Nanobody variants against an Agaricomycetes Sen15 domain protein

The target is a tRNA-splicing endonuclease subunit Sen15 domain-containing protein from Agaricomycetes.

Target sequence: MFTPATHPSAEILAPLLSKYPATSSSLFQVYNDVRYAQSWTDVQVVDLGERGAVKGKRSDTDEDEPETSYVVPCRISETISFSWIQEAFSALDGPEAVYLGITADDSSVVYYKLSKGIVKPPL

Starting nanobody, numbered sequentially along the chain: QLQLVESGGGLVQAGGSMRLSCAASGSIINDQMGWHRQAPGKQRELVAAILLGLQLYDDSVKGRFTISRDNTKNTVYLQMNSLKVEDTAVYYCARTDQARGNTIYWGQGTQVTVSS

Nothing here was measured: all structures and outcomes are computed predictions.

The first candidate combines p.Leu51Val, p.Leu54Phe and p.Tyr57Phe in the binder's CDR2. Leu51 rests against target Ile102 and Tyr112, Leu54 against target Cys74, Glu78 and Ile102, and Tyr57 against target Thr79. The combination is predicted to bind far worse than the starting design, which remains the current lead. It cannot be placed reliably on the target, and no single edit can be blamed.

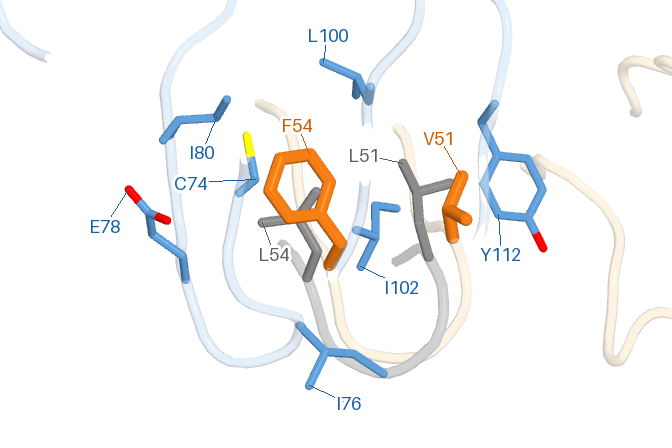
Edits p.Leu54Phe and p.Leu51Val near target Cys74, Ile102 and Tyr112, with old side chains gray, new ones orange and target residues blue. The close-ups each come from a single predicted structure, whose polar contacts are dashed; the text counts only contacts that most of the models share.

The edit p.Leu51Tyr replaces only the leucine that meets target Ile102 and Tyr112. The modelled interaction gets weaker. The binder's position becomes uncertain, perhaps because a rigid phenol ring fits poorly where a smaller aliphatic group sat.

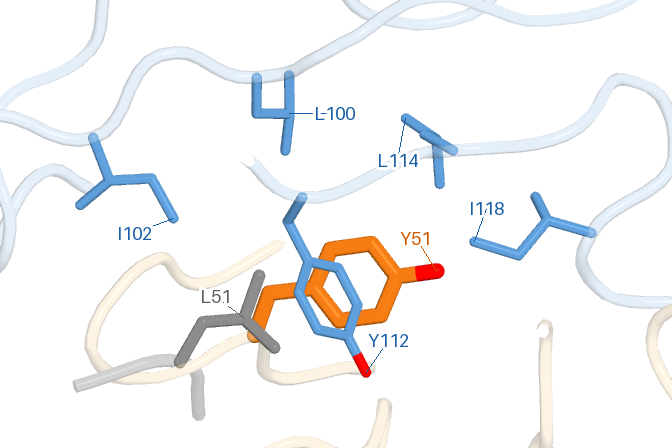
Edit p.Leu51Tyr beside target Leu100, Ile102 and Tyr112.

With p.Leu54Lys, a charge replaces the leucine that touches target Cys74, Glu78 and Ile102 and bonds backbone to backbone with Ile76. This is computed to be strongly unfavorable, and no dependable complex emerges. Burying a charge against nonpolar surface probably costs more than the nearby glutamate can repay.

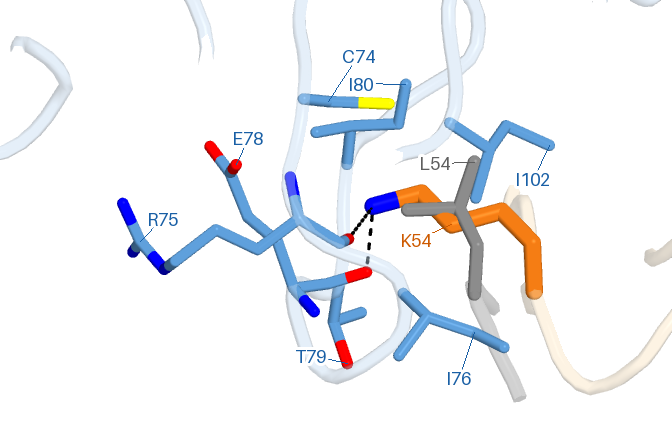
Edit p.Leu54Lys among target Cys74, Ile76, Glu78 and Ile102.

Also in CDR2, p.Leu56Asn alters the residue nestled among target Ile80, Phe82 and Ile85. By the model, this candidate is much less likely to bind. Its contacts are unresolved, but an amide would presumably shed water here without finding hydrogen-bond partners among those hydrophobic side chains.

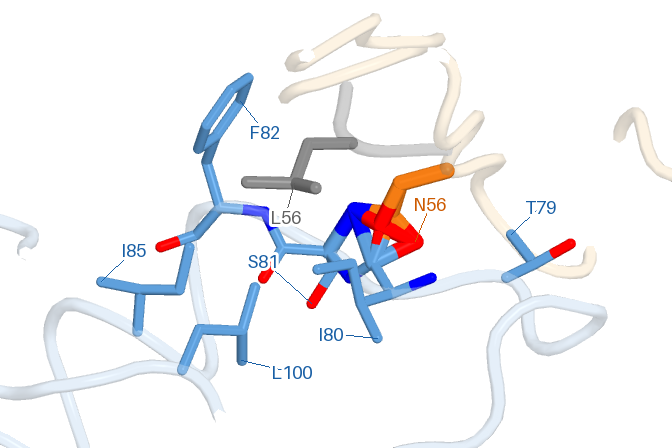
Edit p.Leu56Asn facing target Ile80, Phe82 and Ile85.

Next, p.Tyr57Trp enlarges a ring that lies on target Thr79, at a position whose backbone hydrogen-bonds to that of target Ile80 and Phe82. Predicted binding is about the same, and the edit is not kept. Tryptophan preserves these contacts and reaches target Ser81, while binder Asp59 loses its hydrogen bond to that serine. The gain and loss may cancel.

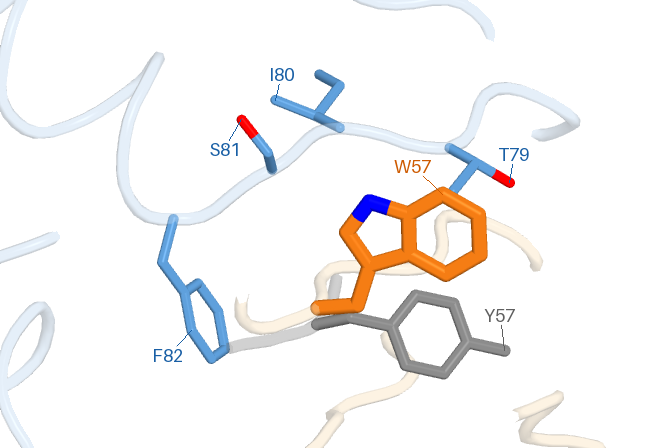
Edit p.Tyr57Trp along target Thr79, Ile80, Ser81 and Phe82.

Another candidate joins p.Leu51Ile, p.Leu54Asn and p.Asp58Gly. Both leucines contact target Ile102, and Asp58 leans on target Phe82. Together the edits are predicted to diminish binding sharply, leaving no trustworthy arrangement. A polar residue at 54 is a plausible cause, given the lysine result, but the effects cannot be separated.

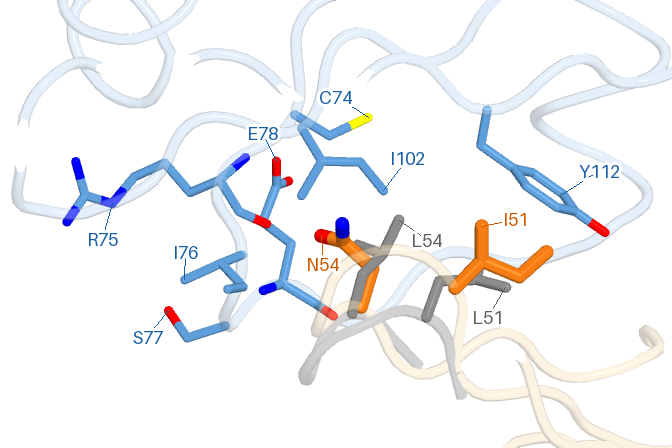
Edits p.Leu54Asn and p.Leu51Ile, laid onto the current lead's pose, near target Cys74, Ile102 and Tyr112.

The set p.Leu51Tyr, p.Leu52Tyr and p.Leu56Asp replaces leucines that meet, respectively, target Ile102 and Tyr112; Ile76 and Val110; and Ile80, Phe82 and Ile85. The modelled interaction gets far weaker, with no settled placement. Tyrosine at 51 is already unfavorable alone, and a carboxylate at 56 likely suits its hydrophobic surroundings poorly.

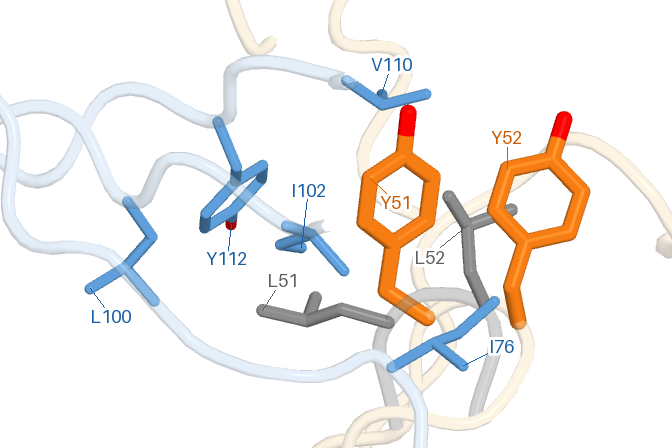
Edits p.Leu52Tyr and p.Leu51Tyr, overlaid on the current lead's pose, near target Ile76, Val110 and Tyr112.

The edit p.Leu56Tyr offers target Ile80, Phe82 and Ile85 an aromatic ring in place of leucine. The candidate is predicted to bind much worse. The model cannot position it with confidence, and since asparagine also fares badly, the site seems to restrict both shape and polarity.

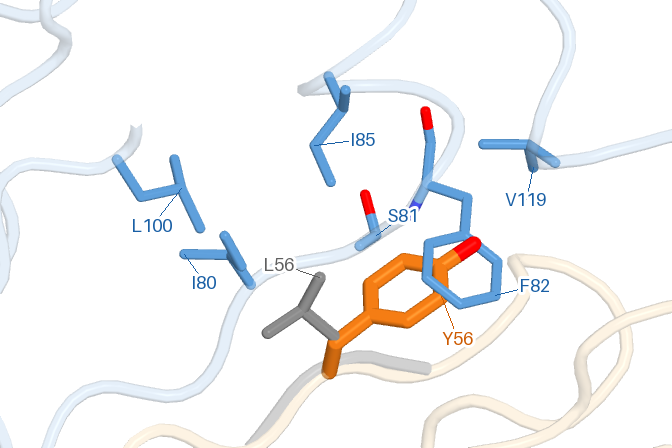
Edit p.Leu56Tyr, superimposed on the current lead's pose, with target Ile80, Phe82 and Ile85.

At the end of CDR2, p.Asp58Val makes the residue beside target Phe82 hydrophobic. This is computed to be unfavorable. There is no reliable structure to explain why, though aspartate may support the local backbone shape better than a beta-branched residue does.

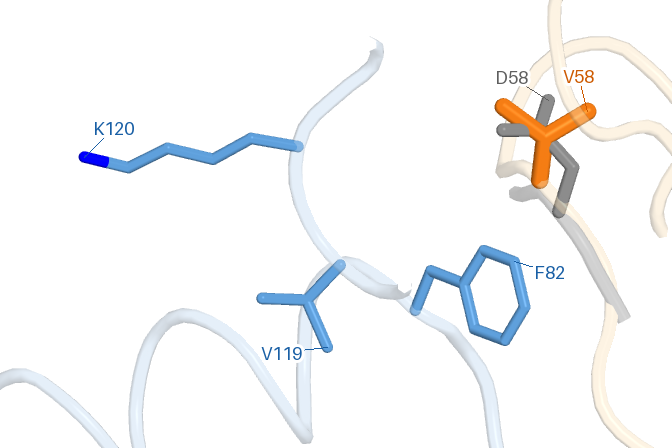
Edit p.Asp58Val near target Phe82, Val119 and Lys120.

The edit p.Gly53Thr adds a side chain where CDR2 only grazes target Ile76, Ser77 and Glu78. The model rates this candidate less likely to bind and leaves its placement in doubt. Glycine permits backbone angles that threonine resists, and the loop may need them.

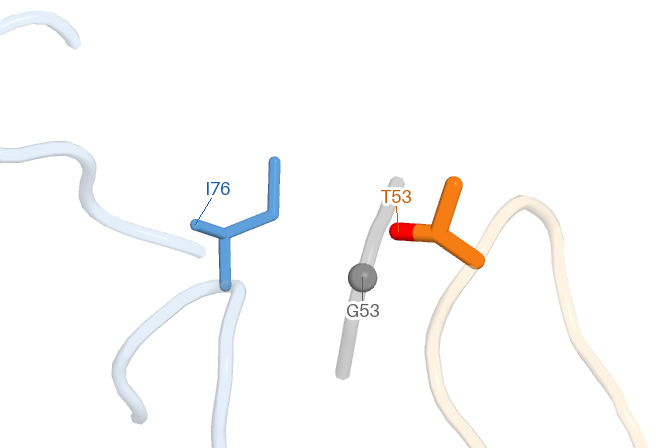
Edit p.Gly53Thr next to target Ile76.

With p.Leu56Met, an unbranched side chain replaces the leucine against target Ile80, Phe82 and Ile85. The edit is predicted to boost binding, and this candidate becomes the current lead. Methionine touches the same residues, while binder Leu54 loses contact with target Cys74. The contacts alone do not explain the gain, but a flexible nonpolar chain may fit the patch more comfortably.

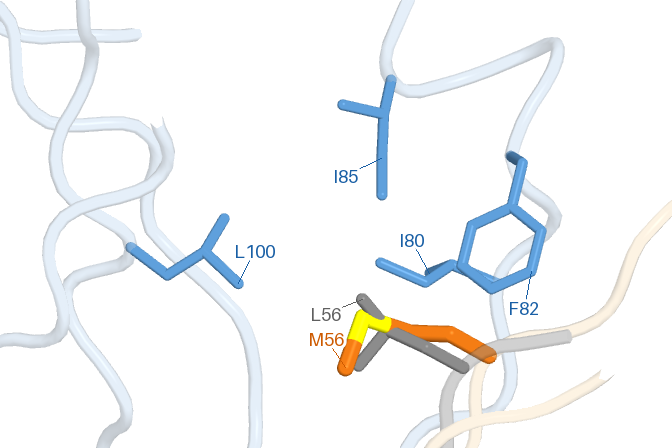
Edit p.Leu56Met with target Ile80, Phe82, Ile85 and Leu100.

On that background, p.Leu51Ile moves the branch point of the side chain touching target Ile102 and Tyr112. The modelled interaction gets stronger, and the edit is carried forward. Isoleucine keeps both partners, and binder Leu54 regains target Cys74. In CDR3, Gln98 now hydrogen-bonds to the backbone of target Lys113, and Asn102 to target Ser115, suggesting that the whole binder seats better. The earlier loss in a combination containing this edit therefore probably comes from its companions.

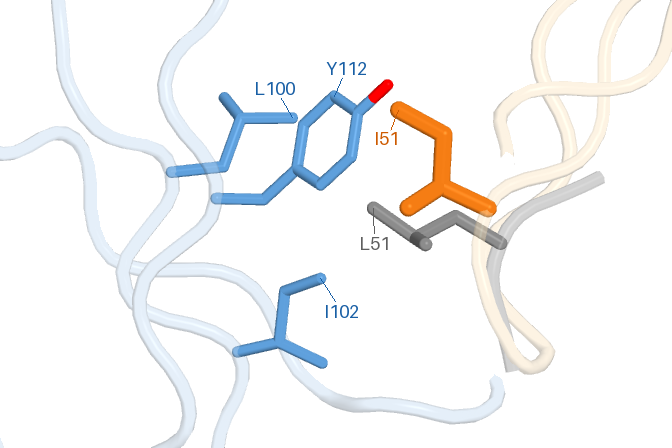
Edit p.Leu51Ile against target Leu100, Ile102 and Tyr112.

The edit p.Asp58Ile changes a residue that now only brushes target Phe82. This candidate is predicted to bind worse than the current lead. Isoleucine makes equally faint contact, while binder Leu52 loses target Ile102 and binder Leu54 loses target Cys74. As with valine, beta branching may disturb CDR2 without adding useful packing.

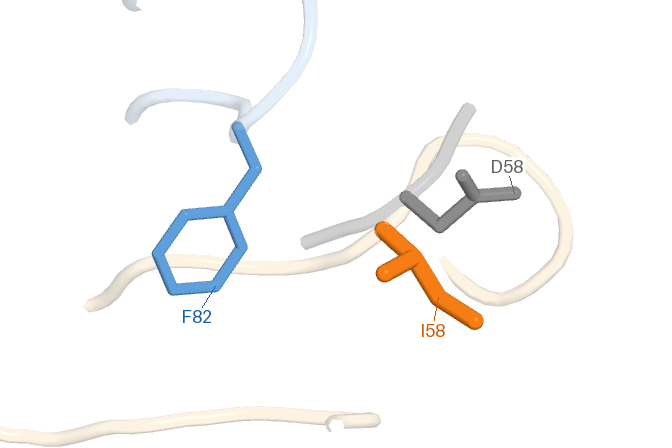
Edit p.Asp58Ile beside target Phe82.

In CDR3, p.Ile104Leu alters a residue with no consistent target contact. The computed effect is about neutral, so isoleucine stays. Leucine skims target Pro121, and binder Gln98 loses its bond to the backbone of target Lys113. The position appears peripheral.

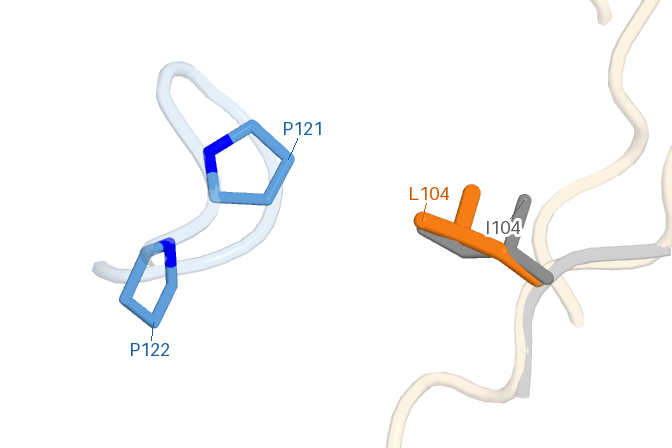
Edit p.Ile104Leu near target Pro121 and Pro122.

One candidate spans all three loops with p.Gln32Leu, p.Tyr57Ser and p.Asn102Asp. In the current lead, Gln32 lightly contacts target Tyr112 and Leu114, Tyr57 covers target Thr79, and Asn102 hydrogen-bonds to target Ser115. The set is computed to be favorable, and all three edits are kept. Leu32 settles against target Tyr112, Ser57 gives up Thr79 but retains the backbone pairing, and Asp102 still bonds to Ser115. Nonpolar contact at 32 could contribute, although no edit is isolated.

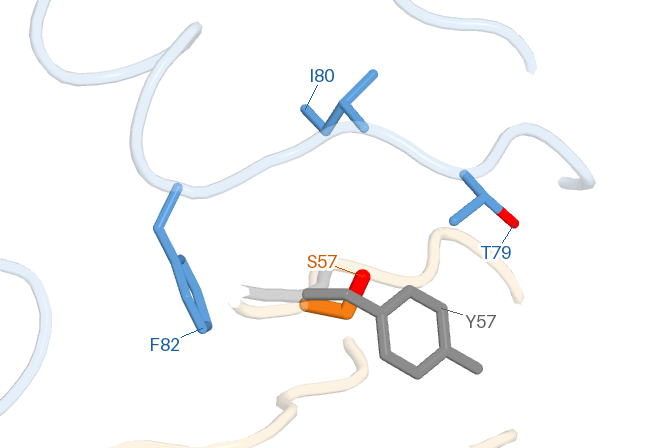
Edit p.Tyr57Ser alongside target Thr79, Ile80 and Phe82.

The edit p.Gln55Tyr falls on a CDR2 residue that lies over target Thr79 and pairs with the backbone of target Glu78 and Ile80. It is predicted to diminish binding greatly. Tyrosine maintains those contacts, and binder Leu52 loses target Ile76, a small change that does not readily explain so large a drop.

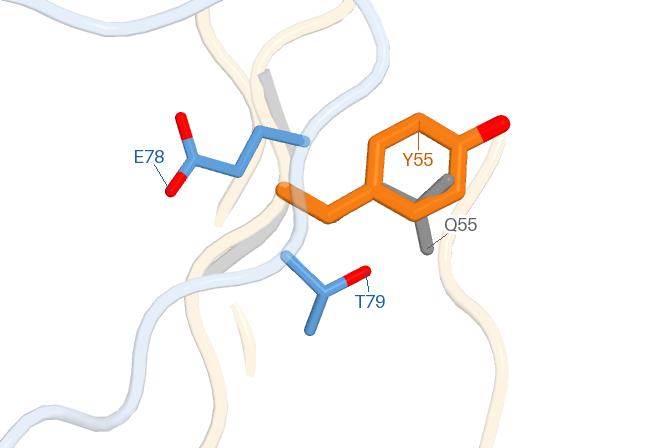
Edit p.Gln55Tyr by target Glu78 and Thr79.

The edits p.Leu32Gly, p.Leu52Phe and p.Asp102Pro come together. Leu32 contacts target Tyr112, Leu52 meets target Ile76, Ile102 and Val110, and Asp102 bonds to target Ser115. The result is far less likely to bind, by the model, and has no credible bound structure. Glycine removes packing surface and proline constrains the backbone, but the responsibility cannot be assigned.

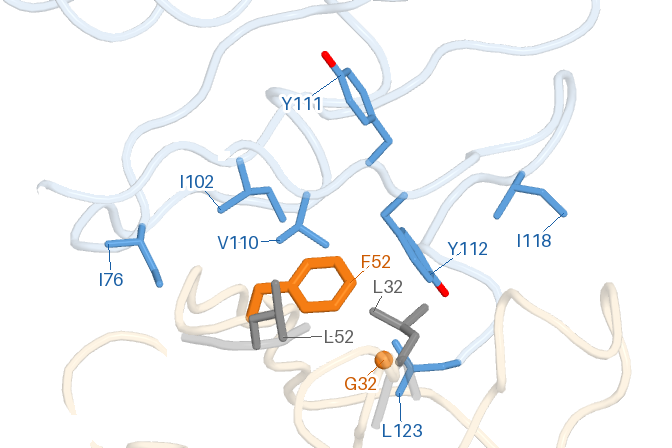
Edits p.Leu52Phe and p.Leu32Gly around target Ile76, Ile102, Val110 and Tyr112.

Alone, p.Asp102Gln lengthens and neutralizes the binder's partner for target Ser115. The modelled interaction is essentially unchanged, and aspartate is retained. Glutamine loses the hydrogen bond and scarcely reaches the serine, which suggests that neither the bond nor the charge is essential.

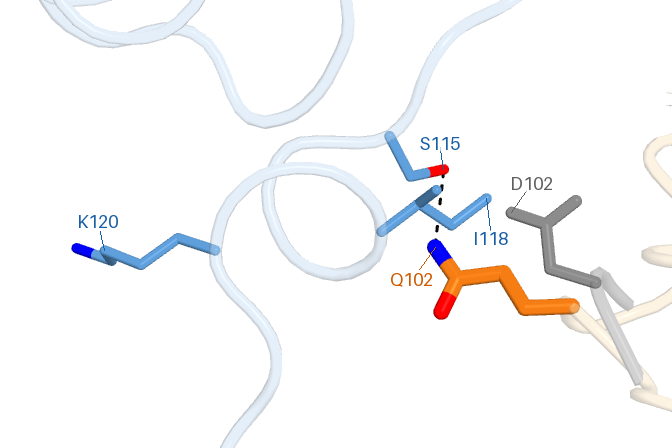
Edit p.Asp102Gln near target Ser115, Ile118 and Lys120.

The edit p.Leu52Trp puts a large ring where leucine meets target Ile76, Ile102 and Val110. It is predicted to bind about as well, leaving the current lead in place. Tryptophan trades Ile76 for target Tyr111 and Tyr112, while binder Ile51 loses target Ile102. There seems to be room for bulk, with packing redistributed for no net benefit.

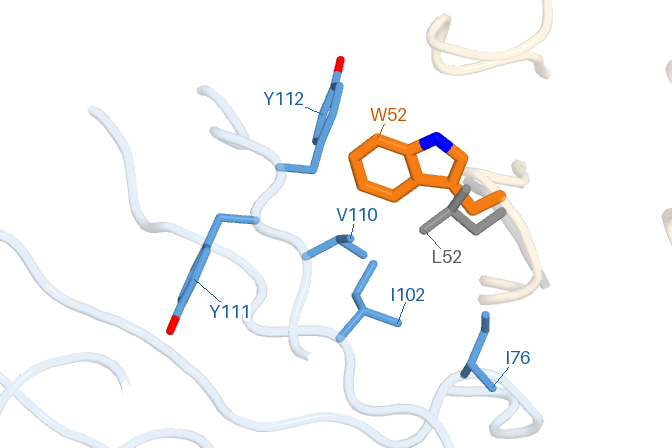
Edit p.Leu52Trp among target Ile102, Val110, Tyr111 and Tyr112.

The best design overall carries p.Gln32Leu, p.Leu51Ile, p.Leu56Met, p.Tyr57Ser and p.Asn102Asp. It is predicted to bind far better than the start, with a confidently modelled interface.

Final sequence: QLQLVESGGGLVQAGGSMRLSCAASGSIINDLMGWHRQAPGKQRELVAAIILGLQMSDDSVKGRFTISRDNTKNTVYLQMNSLKVEDTAVYYCARTDQARGDTIYWGQGTQVTVSS

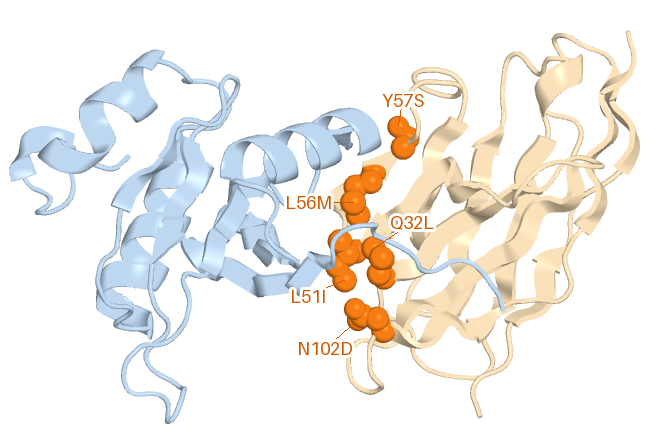
The final complex, with the target pale blue, the binder pale orange and side chains that differ from the start as orange spheres.

The predictions favor a binder whose CDR2 runs along the target's backbone, with positions 54, 55 and 57 hydrogen-bonding to target Ile76, Glu78, Ile80 and Phe82. Around that pairing they favor well-fitted nonpolar side chains: methionine at 56 against target Ile80, Phe82 and Ile85, isoleucine at 51 against target Ile102 and Tyr112, and leucine at 54 against target Cys74 and Ile102. Position 52 covers target Ile102 and Val110 with either leucine or tryptophan. Leucine at 32 and serine at 57 are supported only as part of a combination.

In the best model, binder Leu46 and Ala49 also contact target Phe82, binder Trp106 meets target Pro122, and binder Asp59 and Gln98 hydrogen-bond to target Ser83 and Lys113, though none of these positions is varied. Binder positions 57, 102 and 104 appear to tolerate some change.

The predictions favor keeping binder Gly53, Gln55 and Asp58. They argue against lysine, and probably other polar residues, at 54, polar residues at 56, tyrosine at 51, 55 or 56, and beta-branched hydrophobic residues at 58. At the center of this interface, they reward modest changes of shape that keep the side chain nonpolar.